# Recognition of an HTH cro/C1-type domain by a helical minibinder

A lone tyrosine sits among the leucines and methionines of the site examined here, on an HTH cro/C1-type domain-containing protein from Fastidiosibacteraceae. Charged and polar residues border this hydrophobic surface.

Target sequence: MRMNINAYSHLKEMLGERLTLAMAVRSIRETDNISQGDMAKQLNVTQAYLSDIENRRKMISPKKAAEIADILGQSQKQFIRLAIQDLLDRDGLHYDVDLHDVA

Starting binder, 67 residues: SEEIYKLYMLELRFIFYEVKKKFKGPEEVIELIKEVLKNIDYMSEEEAEKAFDEVVEEVEELVKKNQ

All structures and binding outcomes below came from computation, and none was measured. The binder met the target mainly through its first helix, with support from its third. Each step mutated the best design so far, called the parent, and mutations always refer to the binder.

## Step 1

With Met9→Lys/Phe16→His/Tyr17→Asn/Val19→Leu in place, the binder was predicted to outbind the starting design. Tyr17 had lain against target Arg26, Ser27 and Glu30; the smaller Asn17 kept Ser27 and hydrogen-bonded to Glu30. His16 retained the contact with target Thr31, while positions 9 and 19 made little or none. Polar side chains may suit this polar edge, although no mutation could be credited alone. All four were carried forward.

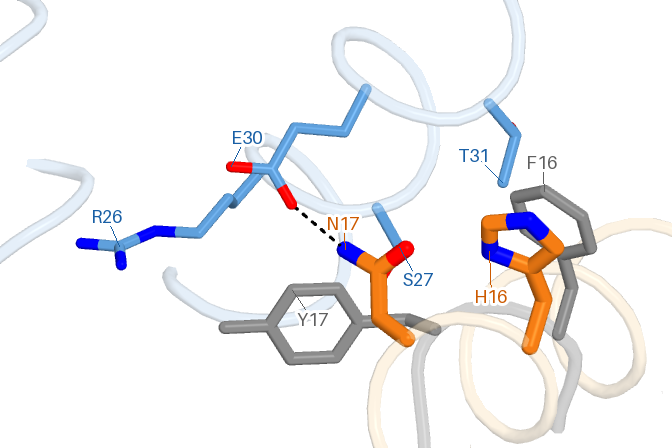
Tyr17→Asn and Phe16→His beside target Arg26, Ser27, Glu30 and Thr31, with old side chains gray, new ones orange and target residues blue. In every panel, a dashed line is a polar contact in that particular model; the text follows the consensus of the predictions, so the two can differ.

## Step 2

Once Arg13→Tyr/Phe14→Ile/Asn17→Asp/Val63→Ile was introduced, predicted recognition deteriorated. Tyr13 replaced a salt bridge to target Asp32 with a hydrogen bond. Ile14 lost the phenyl ring's contacts with target Leu15, Glu17, Arg18 and Met23, though it reached Leu11 and Ala24. Asp17 paired with target Arg26 but brought a negative charge near Glu30. Either change could have outweighed the closer packing of Ile63 on target Met14. The parent was retained.

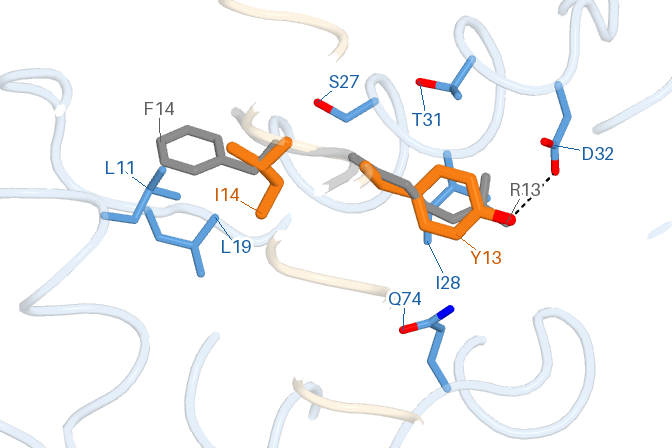
Arg13→Tyr and Phe14→Ile with target Leu11, Leu19, Ser27, Ile28, Thr31 and Asp32.

## Step 3

As for Glu18→Val, the binder ended up binding better in the prediction. Glutamate had touched target Leu15, and valine packed against both Leu15 and Glu17. This single mutation removed an acid from the neighborhood of another acid and set a nonpolar group beside a leucine, which probably explained the gain. Val18 entered the parent.

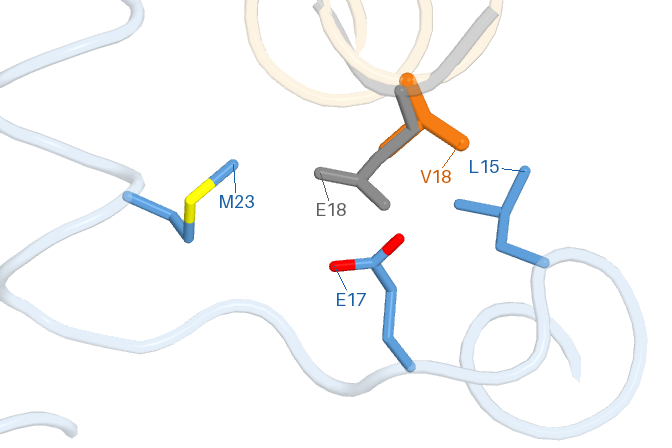
Glu18→Val beside target Leu15, Glu17 and Met23.

## Step 4

Arg13→Tyr/Phe23→Tyr/Asp53→Glu/Val59→Ala, compared with the parent, produced looser predicted binding. The pose shifted, and Tyr13 lay on target Ser27, Ile28 and Thr31 without replacing arginine's polar bonds to Thr31 and Asp32. Tyr23 made no steady contact. In the third helix, Glu53 lost aspartate's hydrogen bond to the backbone of target Met1, and Ala59 touched target Leu11 instead of Met14. The cost could not be assigned to one position, and the variant was dropped.

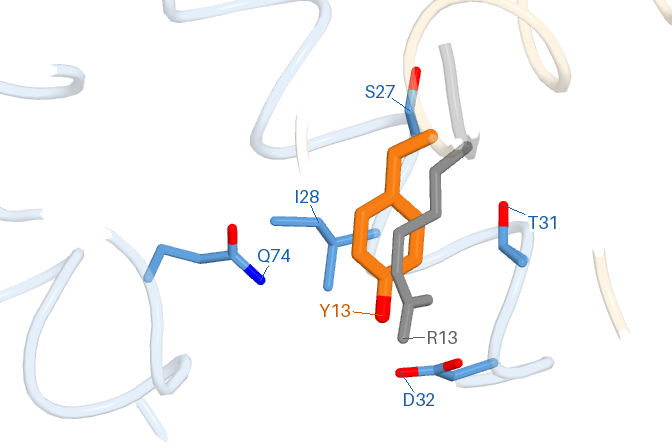
Arg13→Tyr with target Ser27, Ile28, Thr31, Asp32 and Gln74.

## Step 5

With Tyr5→Val/Glu11→Leu/Arg13→Tyr/Leu19→Val in place, the binder appeared in the model to outbind the parent. Leu11 packed on target Tyr8 and Leu11 as glutamate had, giving up Met3 but sparing this hydrophobic patch a charge. Tyr13 spanned target Ser27, Ile28, Thr31 and Asp32, hydrogen-bonding to the last. Positions 5 and 19 had no steady target contacts.

Because Tyr13 had also appeared in two variants with poorer predictions, removal of the charge at position 11 was a plausible source of the gain, though it was not tested alone. All four mutations were kept.

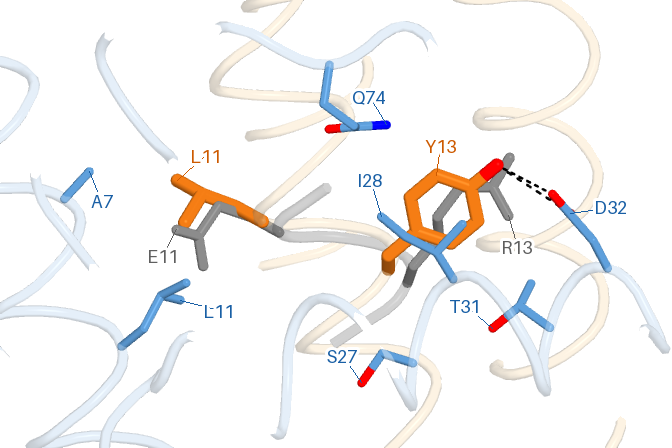
Arg13→Tyr and Glu11→Leu with target Ala7, Leu11, Ser27, Ile28, Thr31 and Asp32.

## Step 6

When Glu3→His/Tyr13→Lys/Val18→Gln/Glu60→Ser was made, computed recognition deteriorated sharply. His3 kept a hydrogen bond to target Ser75 but lost Lys77 and Gln78. Gln18 lost target Glu17, and Ser60 gave up the hydrogen bond to target His10. Lys13 formed a salt bridge with target Asp32, yet no longer covered Ser27. One new ion pair apparently could not offset losses spread over both helices, and the parent stood.

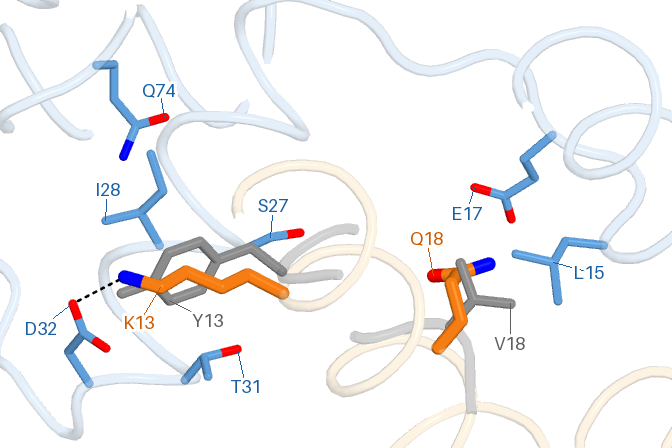
Tyr13→Lys and Val18→Gln with target Leu15, Glu17, Ser27, Ile28, Thr31 and Asp32.

## Step 7

Given Phe14→Ile/Asn17→Tyr/Lys21→Arg/Val63→Ile, the binder ended up with worse predicted binding. Ile14 touched target Leu19, Met23 and Ala24 but lost Leu11, Leu15, Glu17 and Arg18. Tyr17 packed broadly without asparagine's hydrogen bond to target Glu30. Arg21 preserved the salt bridge to Glu30, and Ile63 packed on target Met14. As in step 2, the missing ring at position 14 was a likely liability. Nothing was kept.

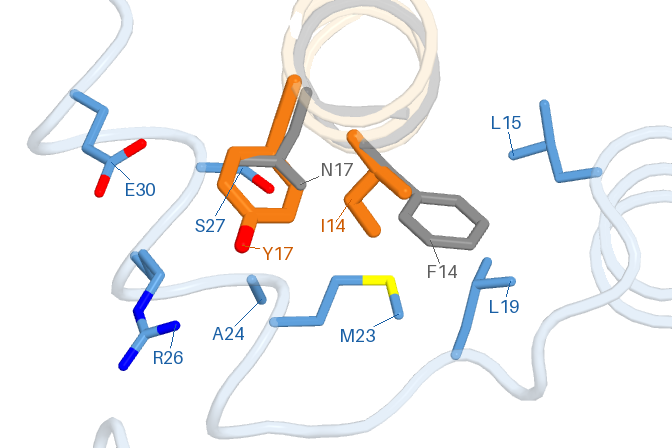
Phe14→Ile and Asn17→Tyr with target Leu15, Leu19, Met23, Ala24, Arg26, Ser27 and Glu30.

## Step 8

Leu7→Val/Leu10→His/Glu49→Ile/Val59→Ala produced far looser modelled binding than the parent. Leu10 had rested on target Leu19 and Phe79. His10 reached these and also Tyr8, Gln78 and Leu82, even hydrogen-bonding to Tyr8, but burying a polar ring among largely hydrophobic residues may have cost more than it returned. The shorter Val7 exchanged target Asn4 and Tyr8 for Met3, while positions 49 and 59 changed little. The variant was discarded.

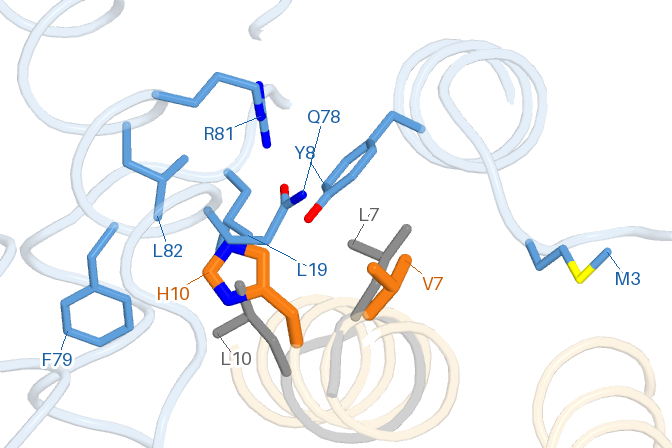
Leu10→His and Leu7→Val with target Met3, Tyr8, Leu19, Gln78, Phe79 and Leu82.

## Step 9

With Glu3→Gln/Leu10→Arg/Tyr13→Arg/Phe23→Asn in place, the binder was predicted to underperform the parent severely. No reliable complex emerged, so the new contacts were unknown. Arginine at position 13 had been accommodated in earlier parents, which made Arg10 the stronger suspect: it put a charge where leucine had met target Leu19 and Phe79. The parent was unchanged.

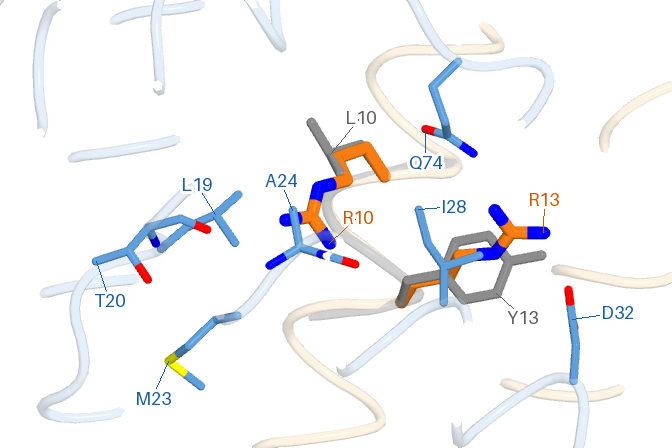
Leu10→Arg and Tyr13→Arg, laid onto the parent's pose, with target Leu19, Met23, Ala24, Ile28 and Asp32.

## Step 10

After Glu3→Gln/Lys6→Asn/Leu7→His/Leu10→His, predicted recognition fell steeply. Gln3 lost the hydrogen bonds to target Ser75 and Gln78, Asn6 only grazed those residues, and His7 had no steady partner. His10 touched target Leu19, Gln78 and Leu82 but not Phe79. The pose shifted, and binder Tyr13 lost its bond to target Asp32. Making both leucines polar probably unsettled this end of the helix, and the set was rejected.

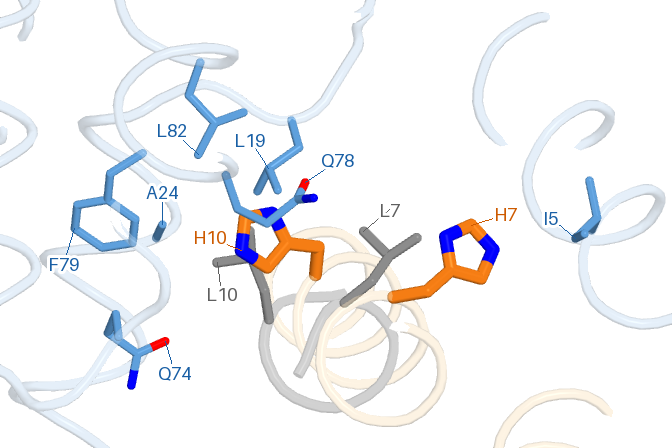
Leu10→His and Leu7→His with target Leu19, Ala24, Gln74, Gln78, Phe79 and Leu82.

## Step 11

With Phe14→Ile alone, the binder ended up binding worse in the model. Isoleucine kept target Leu19 and Met23 and added Ala24, but could not reach Leu11, Leu15, Glu17 or Arg18. Binder Leu10 also lost target Leu19, and binder Lys22 lost its salt bridge to Glu17. Hydrophobicity alone was apparently insufficient, and the breadth of the ring seemed to matter. Phe14 stayed.

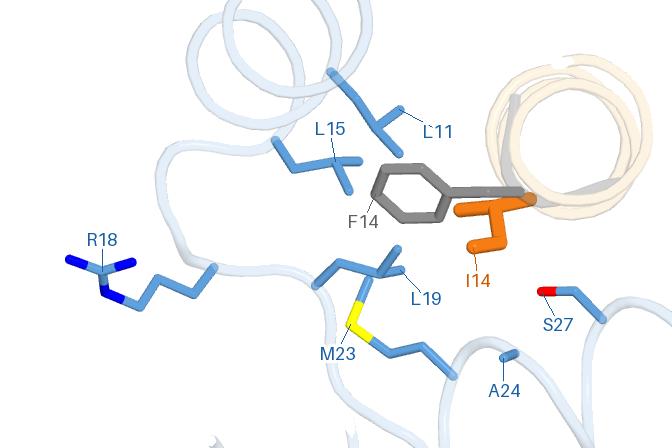
Phe14→Ile among target Leu11, Leu15, Arg18, Leu19, Met23 and Ala24.

## Step 12

Leu10→Asp/Val18→Glu/Lys21→Met/Lys22→His, set against the parent, produced much looser predicted binding. The variant could not be placed confidently on the target. On chemical grounds, Asp10 would bring a charge into a hydrophobic recess, Glu18 would undo step 3, and replacing the lysines would sacrifice salt bridges to target Glu30 and Glu17. None of these mutations was adopted.

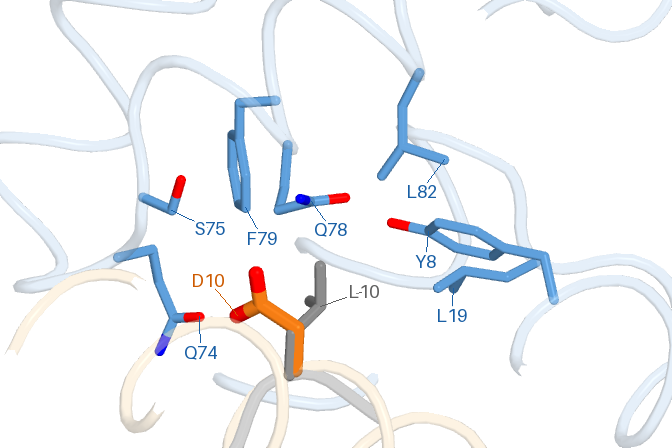
Leu10→Asp, laid onto the parent's pose, with target Tyr8, Leu19, Gln78, Phe79 and Leu82.

## Step 13

With Phe14→Gly in place, the binder was computed to underperform the parent by a wide margin. Glycine merely brushed target Leu19, Met23 and Ser27, and the bonds from binder Asn17 to target Glu30 and binder Lys22 to target Glu17 disappeared. Glycine also tends to destabilize helices. The predicted order of phenylalanine, isoleucine and glycine was consistent with a pocket that needed filling, and Phe14 was retained.

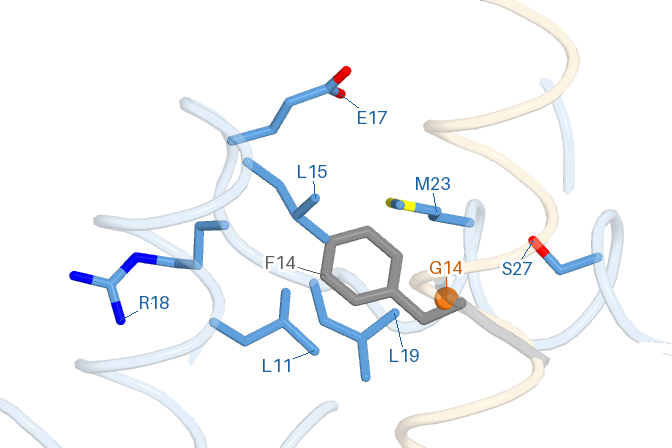
Phe14→Gly among target Leu11, Leu15, Glu17, Arg18, Leu19, Met23 and Ser27.

## Step 14

When Tyr13→Phe/Ile15→Tyr/Asn17→Asp/Lys22→Glu was introduced, predicted recognition deteriorated greatly. With no dependable pose, only the parent's contacts offered clues. Phe13 lacked the hydroxyl that could bond to target Asp32, and Tyr15 added bulk beside target Leu11. Asp17 and Glu22 would face target Glu30 and Glu17, respectively, turning attractions into likely repulsions. The parent was kept.

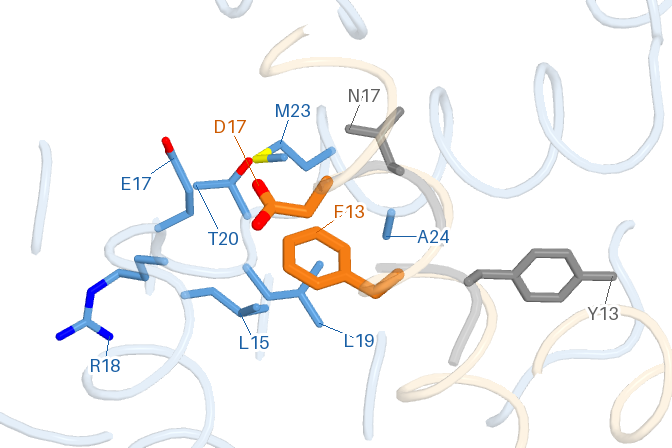
Tyr13→Phe and Asn17→Asp, laid onto the parent's pose, with target Leu15, Glu17, Arg18, Leu19, Met23 and Ala24.

## Step 15

As for Phe14→Ile/His16→Tyr/Lys21→Arg/Val63→Ile, the binder was expected to bind worse. Ile14 showed the same reduced footprint as in step 11, which might alone have explained the result. Tyr16 packed on target Thr31 without histidine's hydrogen bond, and Arg21 switched its salt bridge from target Glu30 to Glu17. Ile63 again packed on target Met14 without rescuing the design, which was set aside.

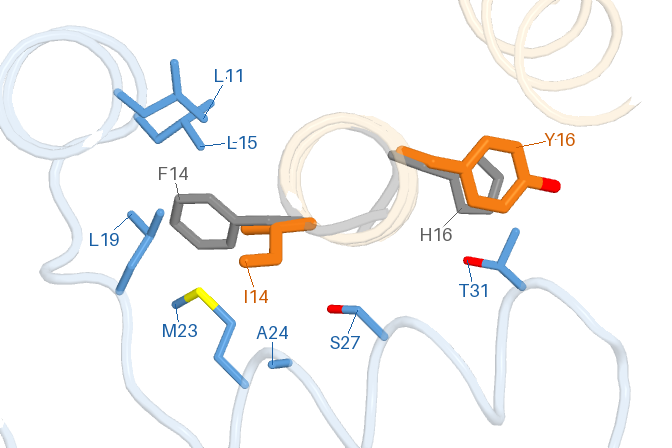
Phe14→Ile and His16→Tyr with target Leu11, Leu15, Leu19, Met23, Ala24 and Thr31.

## Step 16

Leu7→Asn/Phe14→Pro/Lys21→Arg/Lys22→Asn produced far looser computed binding than the parent. Asn7 lost target Tyr8 and only skimmed Asn4 and Gln78. Pro14 touched target Leu11, Leu19 and Ser27 but covered less than the ring had, and its backbone could not donate a helical hydrogen bond. Arg21 behaved like lysine, whereas Asn22 lost both target Glu17 and the bond to the Leu15 backbone. The variant was not carried forward.

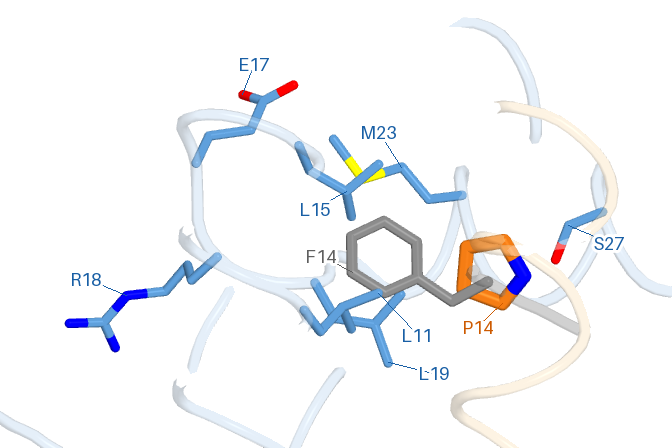
Phe14→Pro among target Leu11, Leu15, Glu17, Arg18, Leu19, Met23 and Ser27.

## Step 17

With Glu3→Ile/Leu7→Ile/Phe23→Lys/Glu49→Met in place, the binder appeared to underperform the parent in the prediction. Ile3 lost glutamate's contacts with target Ser75, Lys77 and Gln78, and Ile7 kept target Asn4 but not Tyr8 or Gln78. Positions 23 and 49 remained peripheral. The loss of polar bonds, together with the different shape of isoleucine, may have loosened the start of the helix. The parent remained.

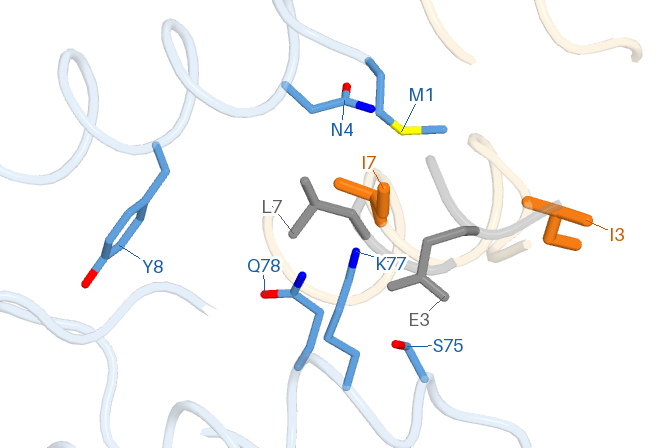
Leu7→Ile and Glu3→Ile with target Met1, Asn4, Tyr8, Ser75, Lys77 and Gln78.

## What the target asked of a binder

The best design came from step 5 and included the gains of steps 1 and 3. It had a confidently modelled interface and was predicted to bind far better than the starting design.

Final binder: SEEIVKLYKLLLYFIHNVVKKKFKGPEEVIELIKEVLKNIDYMSEEEAEKAFDEVVEEVEELVKKNQ

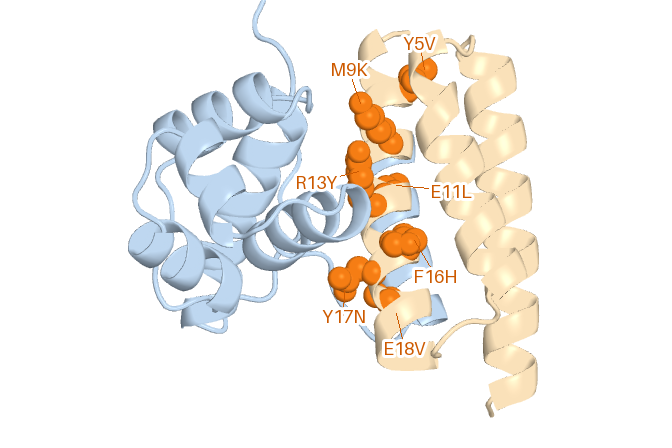
The final complex, with the target pale blue, the binder pale orange and side chains differing from the start shown as orange spheres.

The predictions favored a hydrophobic stripe along the binder's first helix. Single mutations supported a broad aromatic ring at position 14, against target Leu11, Leu15, Leu19 and Met23, and valine over glutamate at position 18. Combined mutations pointed less directly to Leu10 against target Leu19 and Phe79, and to Leu7 and Leu11 beside target Tyr8.

Around that stripe, the favored design carried matched polar groups. Binder Glu3 bonded to target Ser75 and Gln78, Tyr13 to Asp32, His16 to Thr31, Asn17 and Lys21 to Glu30, and Lys22 to Glu17. From the third helix, binder Val56 and Val59 covered target Met14, while Glu60 bonded to target His10.

The predictions disfavored smaller or helix-breaking residues at binder position 14 and an acid at 18. In combination with other changes, they also disfavored polar or charged residues at 7 and 10, and acids at 17 or 22, facing the target's glutamates.